The target was a probable nicotinate-nucleotide adenylyltransferase from an Acidobacteriota bacterium: MDVSSEEIGLLQETRLGAFGGTFNPIHIGHIHVARRIQRLFGLSQVHFVVAATPPHKPPERIVPLIHRYAMISLALSGTPAFVPSLLELEPPASPFSIHTLRKLSRKVAARASCVYFIGGGDSLRDVRTWHESEQLLAAFNFIFVMRPGAEVGDPSQFLPSGVMDRVIDLRHGASGSVRRSIRRSQADKRRHIYLLDVGAPDISASVVRLRLAARRNIDGLVPTPVQEYIKKLQLYGDR

The starting design was a 67-residue minibinder: MKLSREEAKEKILSGKGEEVIEEYLSNNPIKKKLAEEAYEEFKEGEDPEQLALAIGFLVEANQRFNR

This is the structural model for those sequences.
Amino acid sequence: MDVSSEEIGLLQETRLGAFGGTFNPIHIGHIHVARRIQRLFGLSQVHFVVAATPPHKPPERIVPLIHRYAMISLALSGTPAFVPSLLELEPPASPFSIHTLRKLSRKVAARASCVYFIGGGDSLRDVRTWHESEQLLAAFNFIFVMRPGAEVGDPSQFLPSGVMDRVIDLRHGASGSVRRSIRRSQADKRRHIYLLDVGAPDISASVVRLRLAARRNIDGLVPTPVQEYIKKLQLYGDR
Amino acid sequence: MKLSREEAKEKILSGKGEEVIEEYLSNNPIKKKLAEEAYEEFKEGEDPEQLALAIGFLVEANQRFNR
């Protein structure tokens, strides 16, 4: 069989997403983002990597990890490509994204060029401050997904100048053009930084928590099994 | 040898939490550690039913997501 190098490369590529978050709780917006990214980039799996250590963010209660992991597991049970993940706790335990992505790459034996970090605009704003950020940005692909009302403007404000030639800004592209650009970028074997708008619903974990604190229903904001879990364990409510 | 989350909760509340964790989570050391930490909080007595049920959900999930 005389198969071209490009055809062999395409047949051998297994692409993985790492979707980091506190997931307090996981909601339909998270699922929408993951599904759109999974389809656009041809990801075999998206790992939902729950933050094990609460961030130093003020005033919101973050429910214990065991609950957040349970809710993720319930939300994803019908979607084999979406994997609940405790990678931050796998030895050596670490909260740092560069360690998480290395662990994922090794665990699935995927090349670093086939691993994609998935985050939001807040992640884009903060990534320069992350542990070993220059090595991190050099080693892996990044997908920063824009959300309604979370415009970040010019990425050069947040990214080192040395990576700007790897930025692929797709925030305003038509759907066909976006898909073609992604496929073209995946053929060149470089690491890329993507900016995308995937039409995510305007749902946030803080809105879910505020509705629960006000004793309002959350139908349609989280998967039904997650809503059942929240109610049964009386999470997030000062009823 | 599957155990439902309610069966796990009942066993934990009856004092068999260490047995449940060892029998049903030893194939995943990270989930086992997570359950052990929650079980220590259970023994402190703050939210015993909530924590027992959360461990039960973890046991049930481990039987479904063996990763």
């Amino acid at each position: 069989m005389d198969v071209s190098s490009e055809e062999i490369g395409l047949l051998q590529e297994t692409r993985l997403g790492a979707f980091g978050g506190t997931f307090n709780p996981i909601h339909i917006g998270h699922i929408h983002v993951a599904r759109r990214i999974q389809r656009l980039f041809g990801l075999s799996q998206v790992h939902f990597v729950v933050a094990a250590t609460p961030p130093h963010k003020p005033p919101e209660r973050i429910v214990p990890l065991i609950h957040r992991y349970a809710m993720i597991s319930l939300a994803l049970s019908g979607t084999p490509a979406f994997v609940p993940s405790l990678l931050e706790l796998e030895p050596p335990a670490s909260p740092f994204s560069i360690h998480t992505l290395r662990k994922l790459s090794r665990k699935v034996a995927a090349r670093a060029s086939c691993v994609y970090f998935i985050g939001g605009g807040d992640s884009l704003r903060d990534v320069r401050t992350w542990h070993e950020s220059e090595q991190l940005l050099a080693a892996f692909n990044f997908i920063f997904v824009m959300r309604p009302g979370a415009e970040v403007g010019d990425p050069s404000q947040f990214l080192p100048s040395g990576v700007m030639d790897r930025v692929i800004d797709l925030r305003h592209g038509a759907s066909g053009s976006v898909r073609r650009s992604i496929r073209r970028s995946q053929a060149d074997k470089r690491r890329h930084i993507y900016l995308l708008d995937v039409g995510a619903p305007d749902i946030s974990a803080s809105v879910v928590r505020l509705r629960l604190a006000a004793r309002r229903n959350i139908d349609g904001l989280v998967p039904t099994p997650v809503q059942e879990y929240i109610k049964k364990l009386q999470l997030y409510g000062d009823r | 040898m599957k155990l439902s989350r309610e069966e796990a909760k009942e066993k934990i509340l009856s004092g068999k939490g260490e047995e449940v964790i060892e029998e049903y989570l030893s194939n995943n050391p990270i989930k086992k550690k997570l359950a052990e930490e929650a079980y220590e909080e259970f023994k402190e007595g703050e939210d015993p039913e909530q924590l027992a049920l959360a461990i039960g959900f973890l046991v049930e999930a481990n039987q479904r997501f063996n990763r």

The site on the target was largely helical and hydrophobic, taking in L65, I66, Y69, L74, Y229, K232 and L233, along with P84, L86, L89 and E90. From the binder's helix 3, I30, K31, L34 and A38 lay against the region of target L65, I66, Y69 and L86. From helix 4, L53, A54, F57 and L58 covered target I66, Y69, L74, Y229 and L233, while F65 reached P84. All structures and binding outcomes described here were computed, not measured. Each mutant was made from the best design so far, called the template, and compared with it.

The first mutant carried N28→R, at a binder loop position with no steady target contact. Predicted affinity rose sharply, and the mutant became the template. R28 made no steady contact either, and binder F57 lost its packing against target L74, so the contacts did not explain the gain.

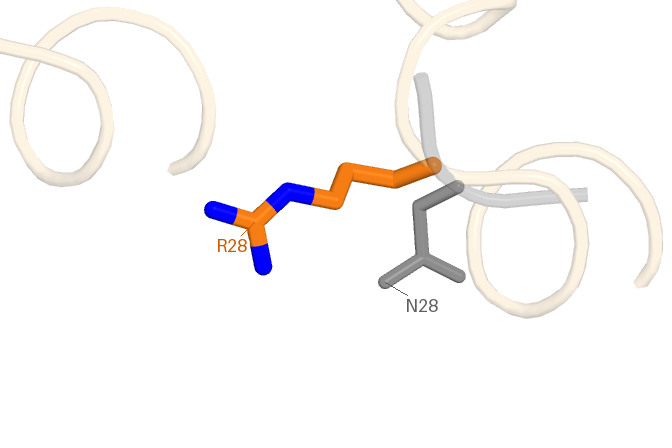
Binder edit N28→R, with the old side chain gray and the new one orange; target residues, blue in close-ups, are too distant to appear here. Only one of the repeated predictions is pictured each time, with dashes for its possible hydrogen bonds; some don't hold up in repeat predictions, and the text doesn't count them.

E37→P replaced a helix 3 glutamate that only grazed target L89. The calculation strongly disfavored it, and the template was kept. P37 had no steady contact with the target. Proline cannot donate a backbone hydrogen bond, so it probably disturbed the helix that presented L34 and A38.

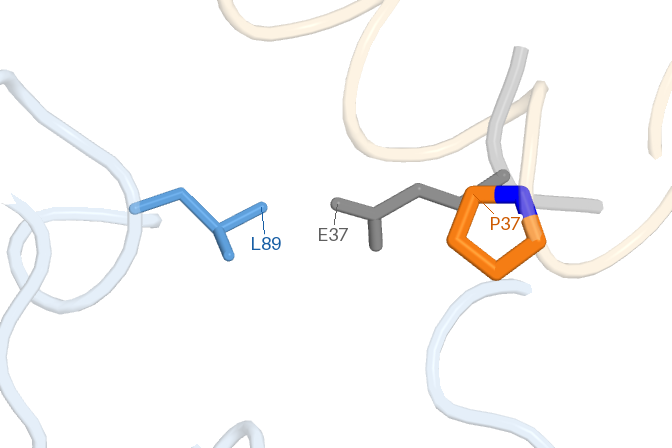
Binder edit E37→P, with target L89.

The next mutant combined I30→E and E49→S. I30 had packed against target L86, L89 and E90, whereas E49 had no steady partner. Predicted affinity was essentially unchanged, and neither edit was retained. E30 kept the same neighbors but brought its negative charge close to target E90, and S49 stayed out of contact. Binder P29 and K33 gained packing on target P91 and L89, while R28 approached the like-charged target K107. Gains and repulsions may have canceled.

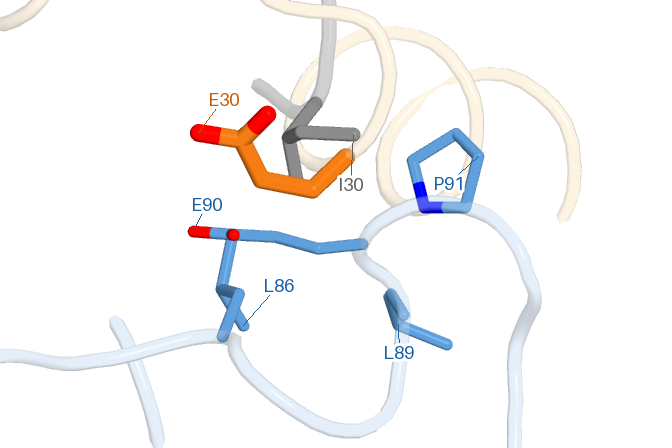
Binder edit I30→E, with target L86, L89, E90 and P91.

L34→I altered a helix 3 leucine nestled among target L65, I66, Y69 and L86. This edit was predicted to destabilize the complex severely and was discarded. The mutant could not be placed on the target with confidence. Isoleucine is as hydrophobic as leucine, but it branches nearer the backbone and suits a helix less well, which suggested that shape mattered here as well as hydrophobicity.

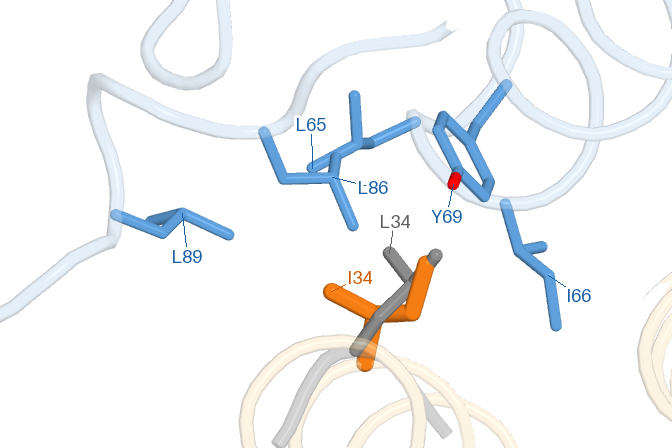
Binder edit L34→I, with target L65, I66, Y69, L86 and L89.

In helix 4, L58→M changed a residue that rested on target Y69. Predicted affinity fell, so leucine stayed. M58 touched target I66 as well as Y69, but the wider reach brought no benefit, perhaps because a flexible methionine loses more freedom when it is fixed in an interface.

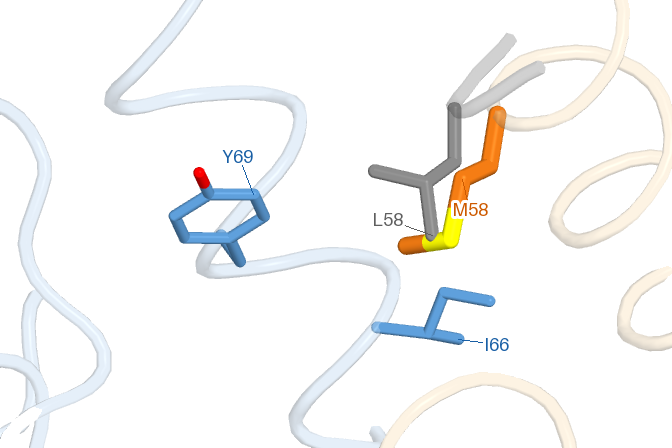
Binder edit L58→M, with target I66 and Y69.

K31→L replaced a helix 3 lysine that, in this template, lightly brushed target Y69 and L86. The edit was expected to reduce affinity greatly and was not kept. L31 packed on Y69, but the whole binder shifted. Its F57 and L58 gained contacts with target L74 and I66, while its L51 and I55 left target P64 and I66. In this background, the local packing may not have paid for the rearrangement.

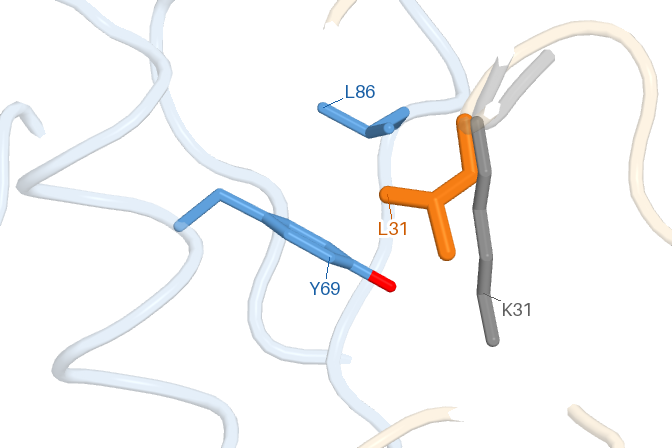
Binder edit K31→L, with target Y69 and L86.

K31→E, Q50→T, L51→I and F57→W were then tested together. K31 had skimmed target Y69 and L86, Q50 had packed on L233, L51 on P64, and F57 on Y229 and L233. The combination was disfavored by the calculation, and the template stood. E31 hydrogen-bonded to Y69 and packed on Y69 and L86, T50 kept L233, and W57 lay against L74 and Y229. Binder F65 gained target S77 and P84, but I51 lost P64 and I55 lost I66. Those losses may have outweighed the additions, although no single edit could be blamed.

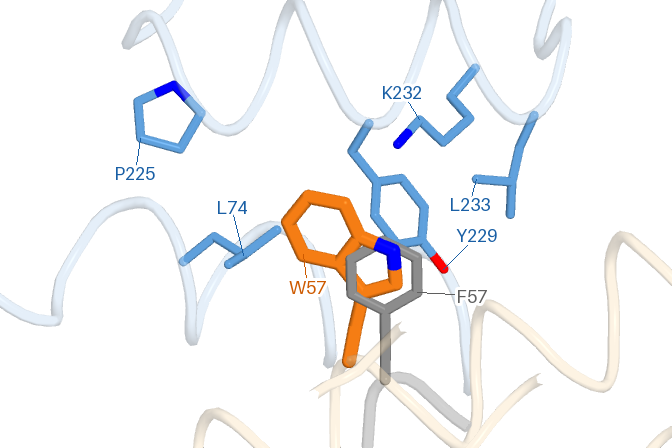
Binder edit F57→W, with target L74, P225, Y229, K232 and L233.

I30→A shortened the side chain facing target L86, L89 and E90. It was predicted to stabilize the complex, and this mutant became the template. A30 still touched the same residues; binder K33 gained target L89, while L51 lost target P64. Together with the tolerance of glutamate in the earlier pair, this suggested that isoleucine's bulk was unnecessary. Alanine also favors a helix and may have let helix 3 settle more comfortably.

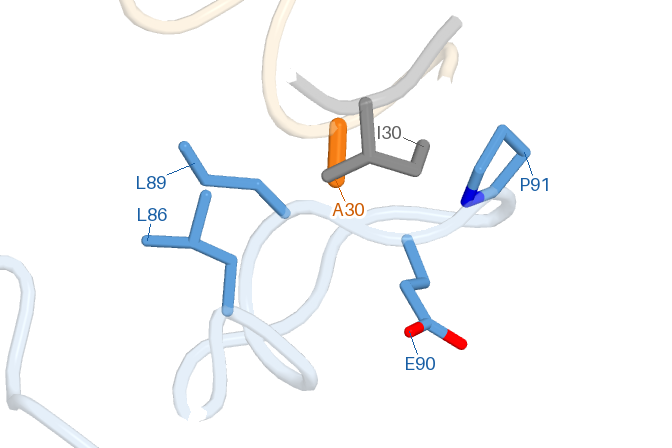
Binder edit I30→A, with target L86, L89, E90 and P91.

K31→L was tried again in the A30 template, where the lysine packed on target Y69. Predicted affinity dropped, and the lysine was retained. L31 contacted Y69 and L86, binder R28 hydrogen-bonded to Y69, and F57 and L58 gained target L74 and I66. However, binder K33 and L34 lost target L89, and A38 lost I66. The leucine again appeared to trade contacts in one place for contacts in another.

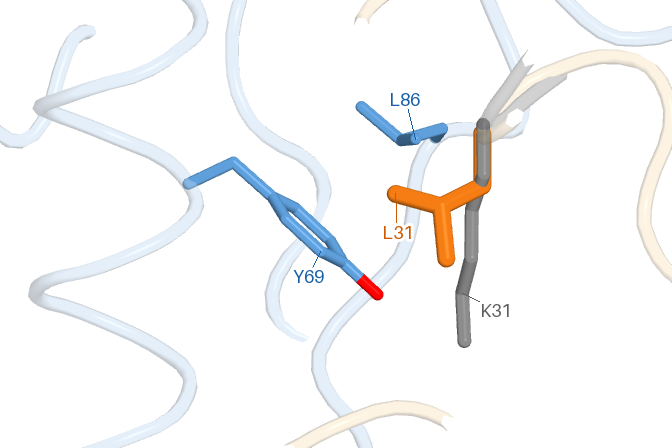
Binder edit K31→L in the A30 template, with target Y69 and L86.

A38→W put the largest side chain in place of a helix 3 alanine that sat against target I66. The calculation disfavored it heavily, and it was dropped. No reliable binding mode emerged. The helix probably passed too close to I66 to leave room for an indole ring.

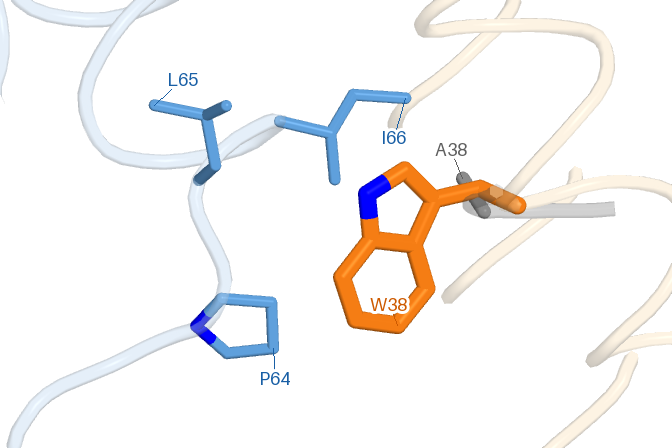
Binder edit A38→W, with target P64, L65 and I66.

Another mutant joined L34→E, A54→R, F57→L and L58→F. L34 had contacted target L65, I66, Y69, L86 and L89, while A54 had touched I66, F57 had touched Y229, and L58 had touched Y69. Predicted affinity fell steeply, leaving the template in place. The binding mode was again uncertain. Placing charges at 34 and 54 against hydrophobic surface was a likely cause, but their effects could not be separated from those of the other edits.

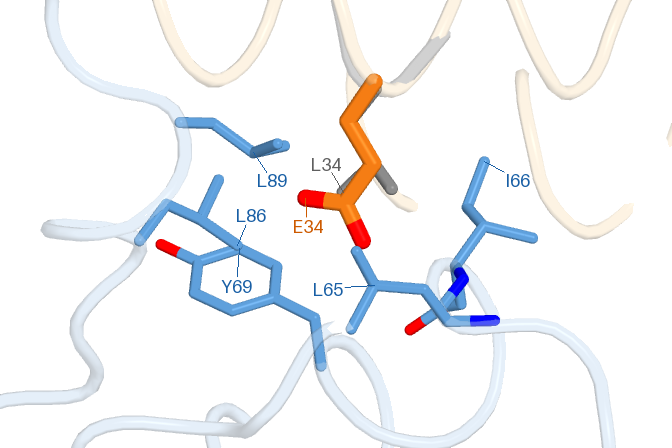
Binder edit L34→E, laid onto the template's pose, with target L65, I66, Y69, L86 and L89.

N27→D added a negative charge at a loop position with no lasting target contact. The calculation was indifferent to it, and the template did not change. D27 also stayed clear of the target, consistent with a position that contributed little to the interface.

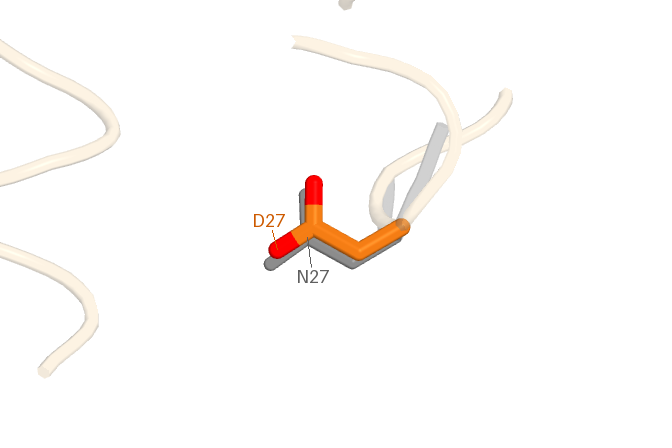
Binder edit N27→D, with no target residue near enough to be drawn.

N27→D was next combined with K31→L, D47→N and F57→Y. The loop residues N27 and D47 had no steady partners, K31 packed on target Y69, and F57 on target Y229. This mutant was expected to enhance affinity, and all four edits entered the template. The binder shifted, with L31 against Y69 and L86, Y57 against L74 and Y229, and D27 and N47 still out of contact. Binder R28 and Q50 formed hydrogen bonds to target Y69 and Q234, respectively. Against this, R5 approached the like-charged target K232, and K33, L34 and A38 lost target L89, Y69 and I66, respectively.

Because K31→L alone had been disfavored and N27→D alone had been neutral, the gain probably depended on Y57, on N47 or on the edits acting together. Tyrosine preserves an aromatic ring for packing and adds a polar tip, but its contribution was not isolated.

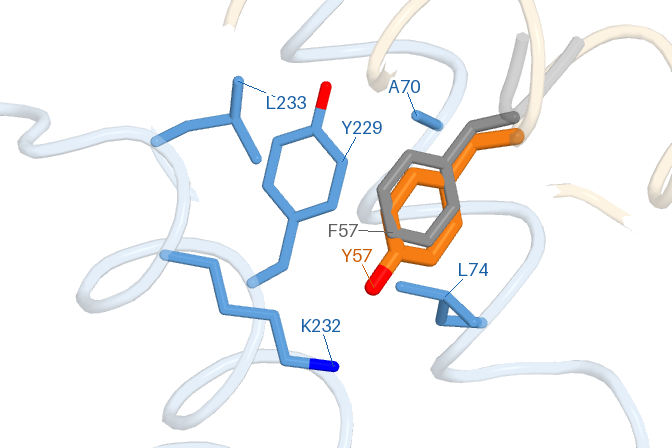
Binder edit F57→Y, with target A70, L74, Y229, K232 and L233.

R28→N and L51→H followed as a pair. R28 had been hydrogen-bonded to target Y69, and L51 by now had no steady contact. Predicted affinity rose, and the pair was carried forward. Neither N28 nor H51 made a steady contact, so the interface offered no clear explanation. Arginine at 28, so helpful earlier, was apparently dispensable in this background, though the two edits were not tested separately.

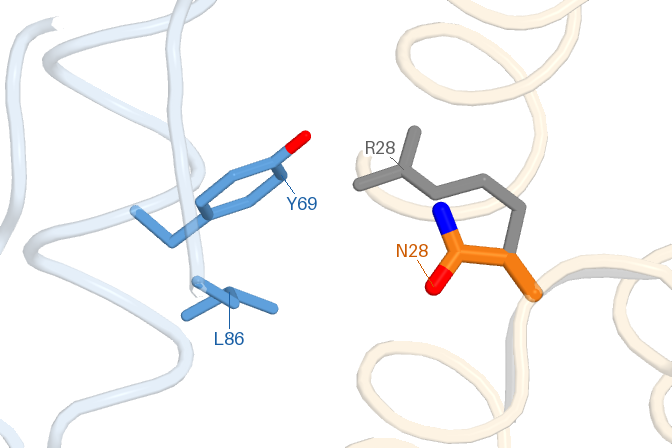
Binder edit R28→N, with target Y69 and L86.

A61→P changed a helix 4 alanine that lay at the edge of contact with target Y69 and S73. It was predicted to destabilize the complex and was rejected. P61 still grazed S73, and binder A30 and L34 gained target E90 and Y69. Farther along helix 4, however, R64 lost target S77, and F65 lost S73 and L76. Proline probably bent or frayed the end of the helix.

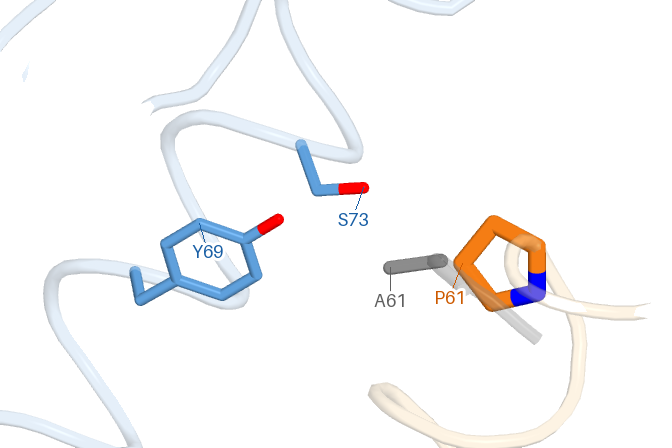
Binder edit A61→P, with target Y69 and S73.

The best design overall was therefore the template produced by R28→N and L51→H. It differed from the start by N27→D, I30→A, K31→L, D47→N, L51→H and F57→Y, had a confidently modelled interface, and was predicted to bind far better.

Its sequence was: MKLSREEAKEKILSGKGEEVIEEYLSDNPALKKLAEEAYEEFKEGENPEQHALAIGYLVEANQRFNR

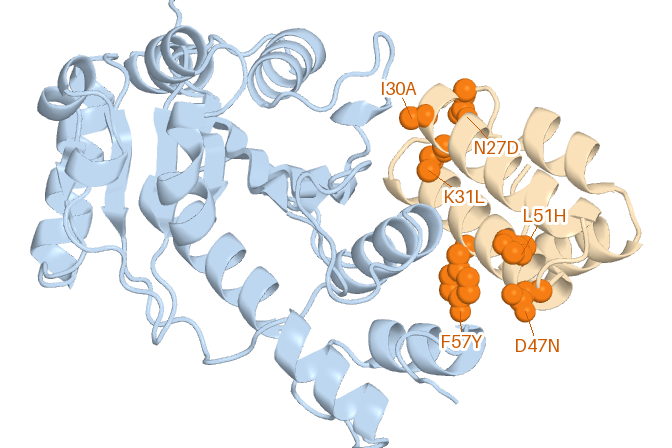
The final complex, with the target pale blue, the binder pale orange and the side chains that differ from the start as orange spheres.

For this target, the predictions favored two unbroken helices presenting well-fitted, mostly hydrophobic side chains. On binder helix 3, they favored leucine at 34 against target L65, I66 and L86, with alanine at 30 beside L86 and L89 and a small residue at 38. Leucine at 31 fitted against target Y69 and L86, but was accepted only alongside other edits. On helix 4, the best design placed alanine at 54 against target I66, leucine at 58 against I66 and Y69, and an aromatic ring at 57 against L74 and Y229. Binder L53 covered target K232 and L233, F65 covered S73, L76 and P84, and Q50 and R64 supplied hydrogen bonds to target Q234 and S77.

The predictions argued against proline at binder positions 37 and 61, isoleucine at 34, tryptophan at 38 and methionine at 58, and less directly against charges at 34 and 54. Added contacts alone did not ensure higher predicted affinity, and the value of an edit could depend on the rest of the binder.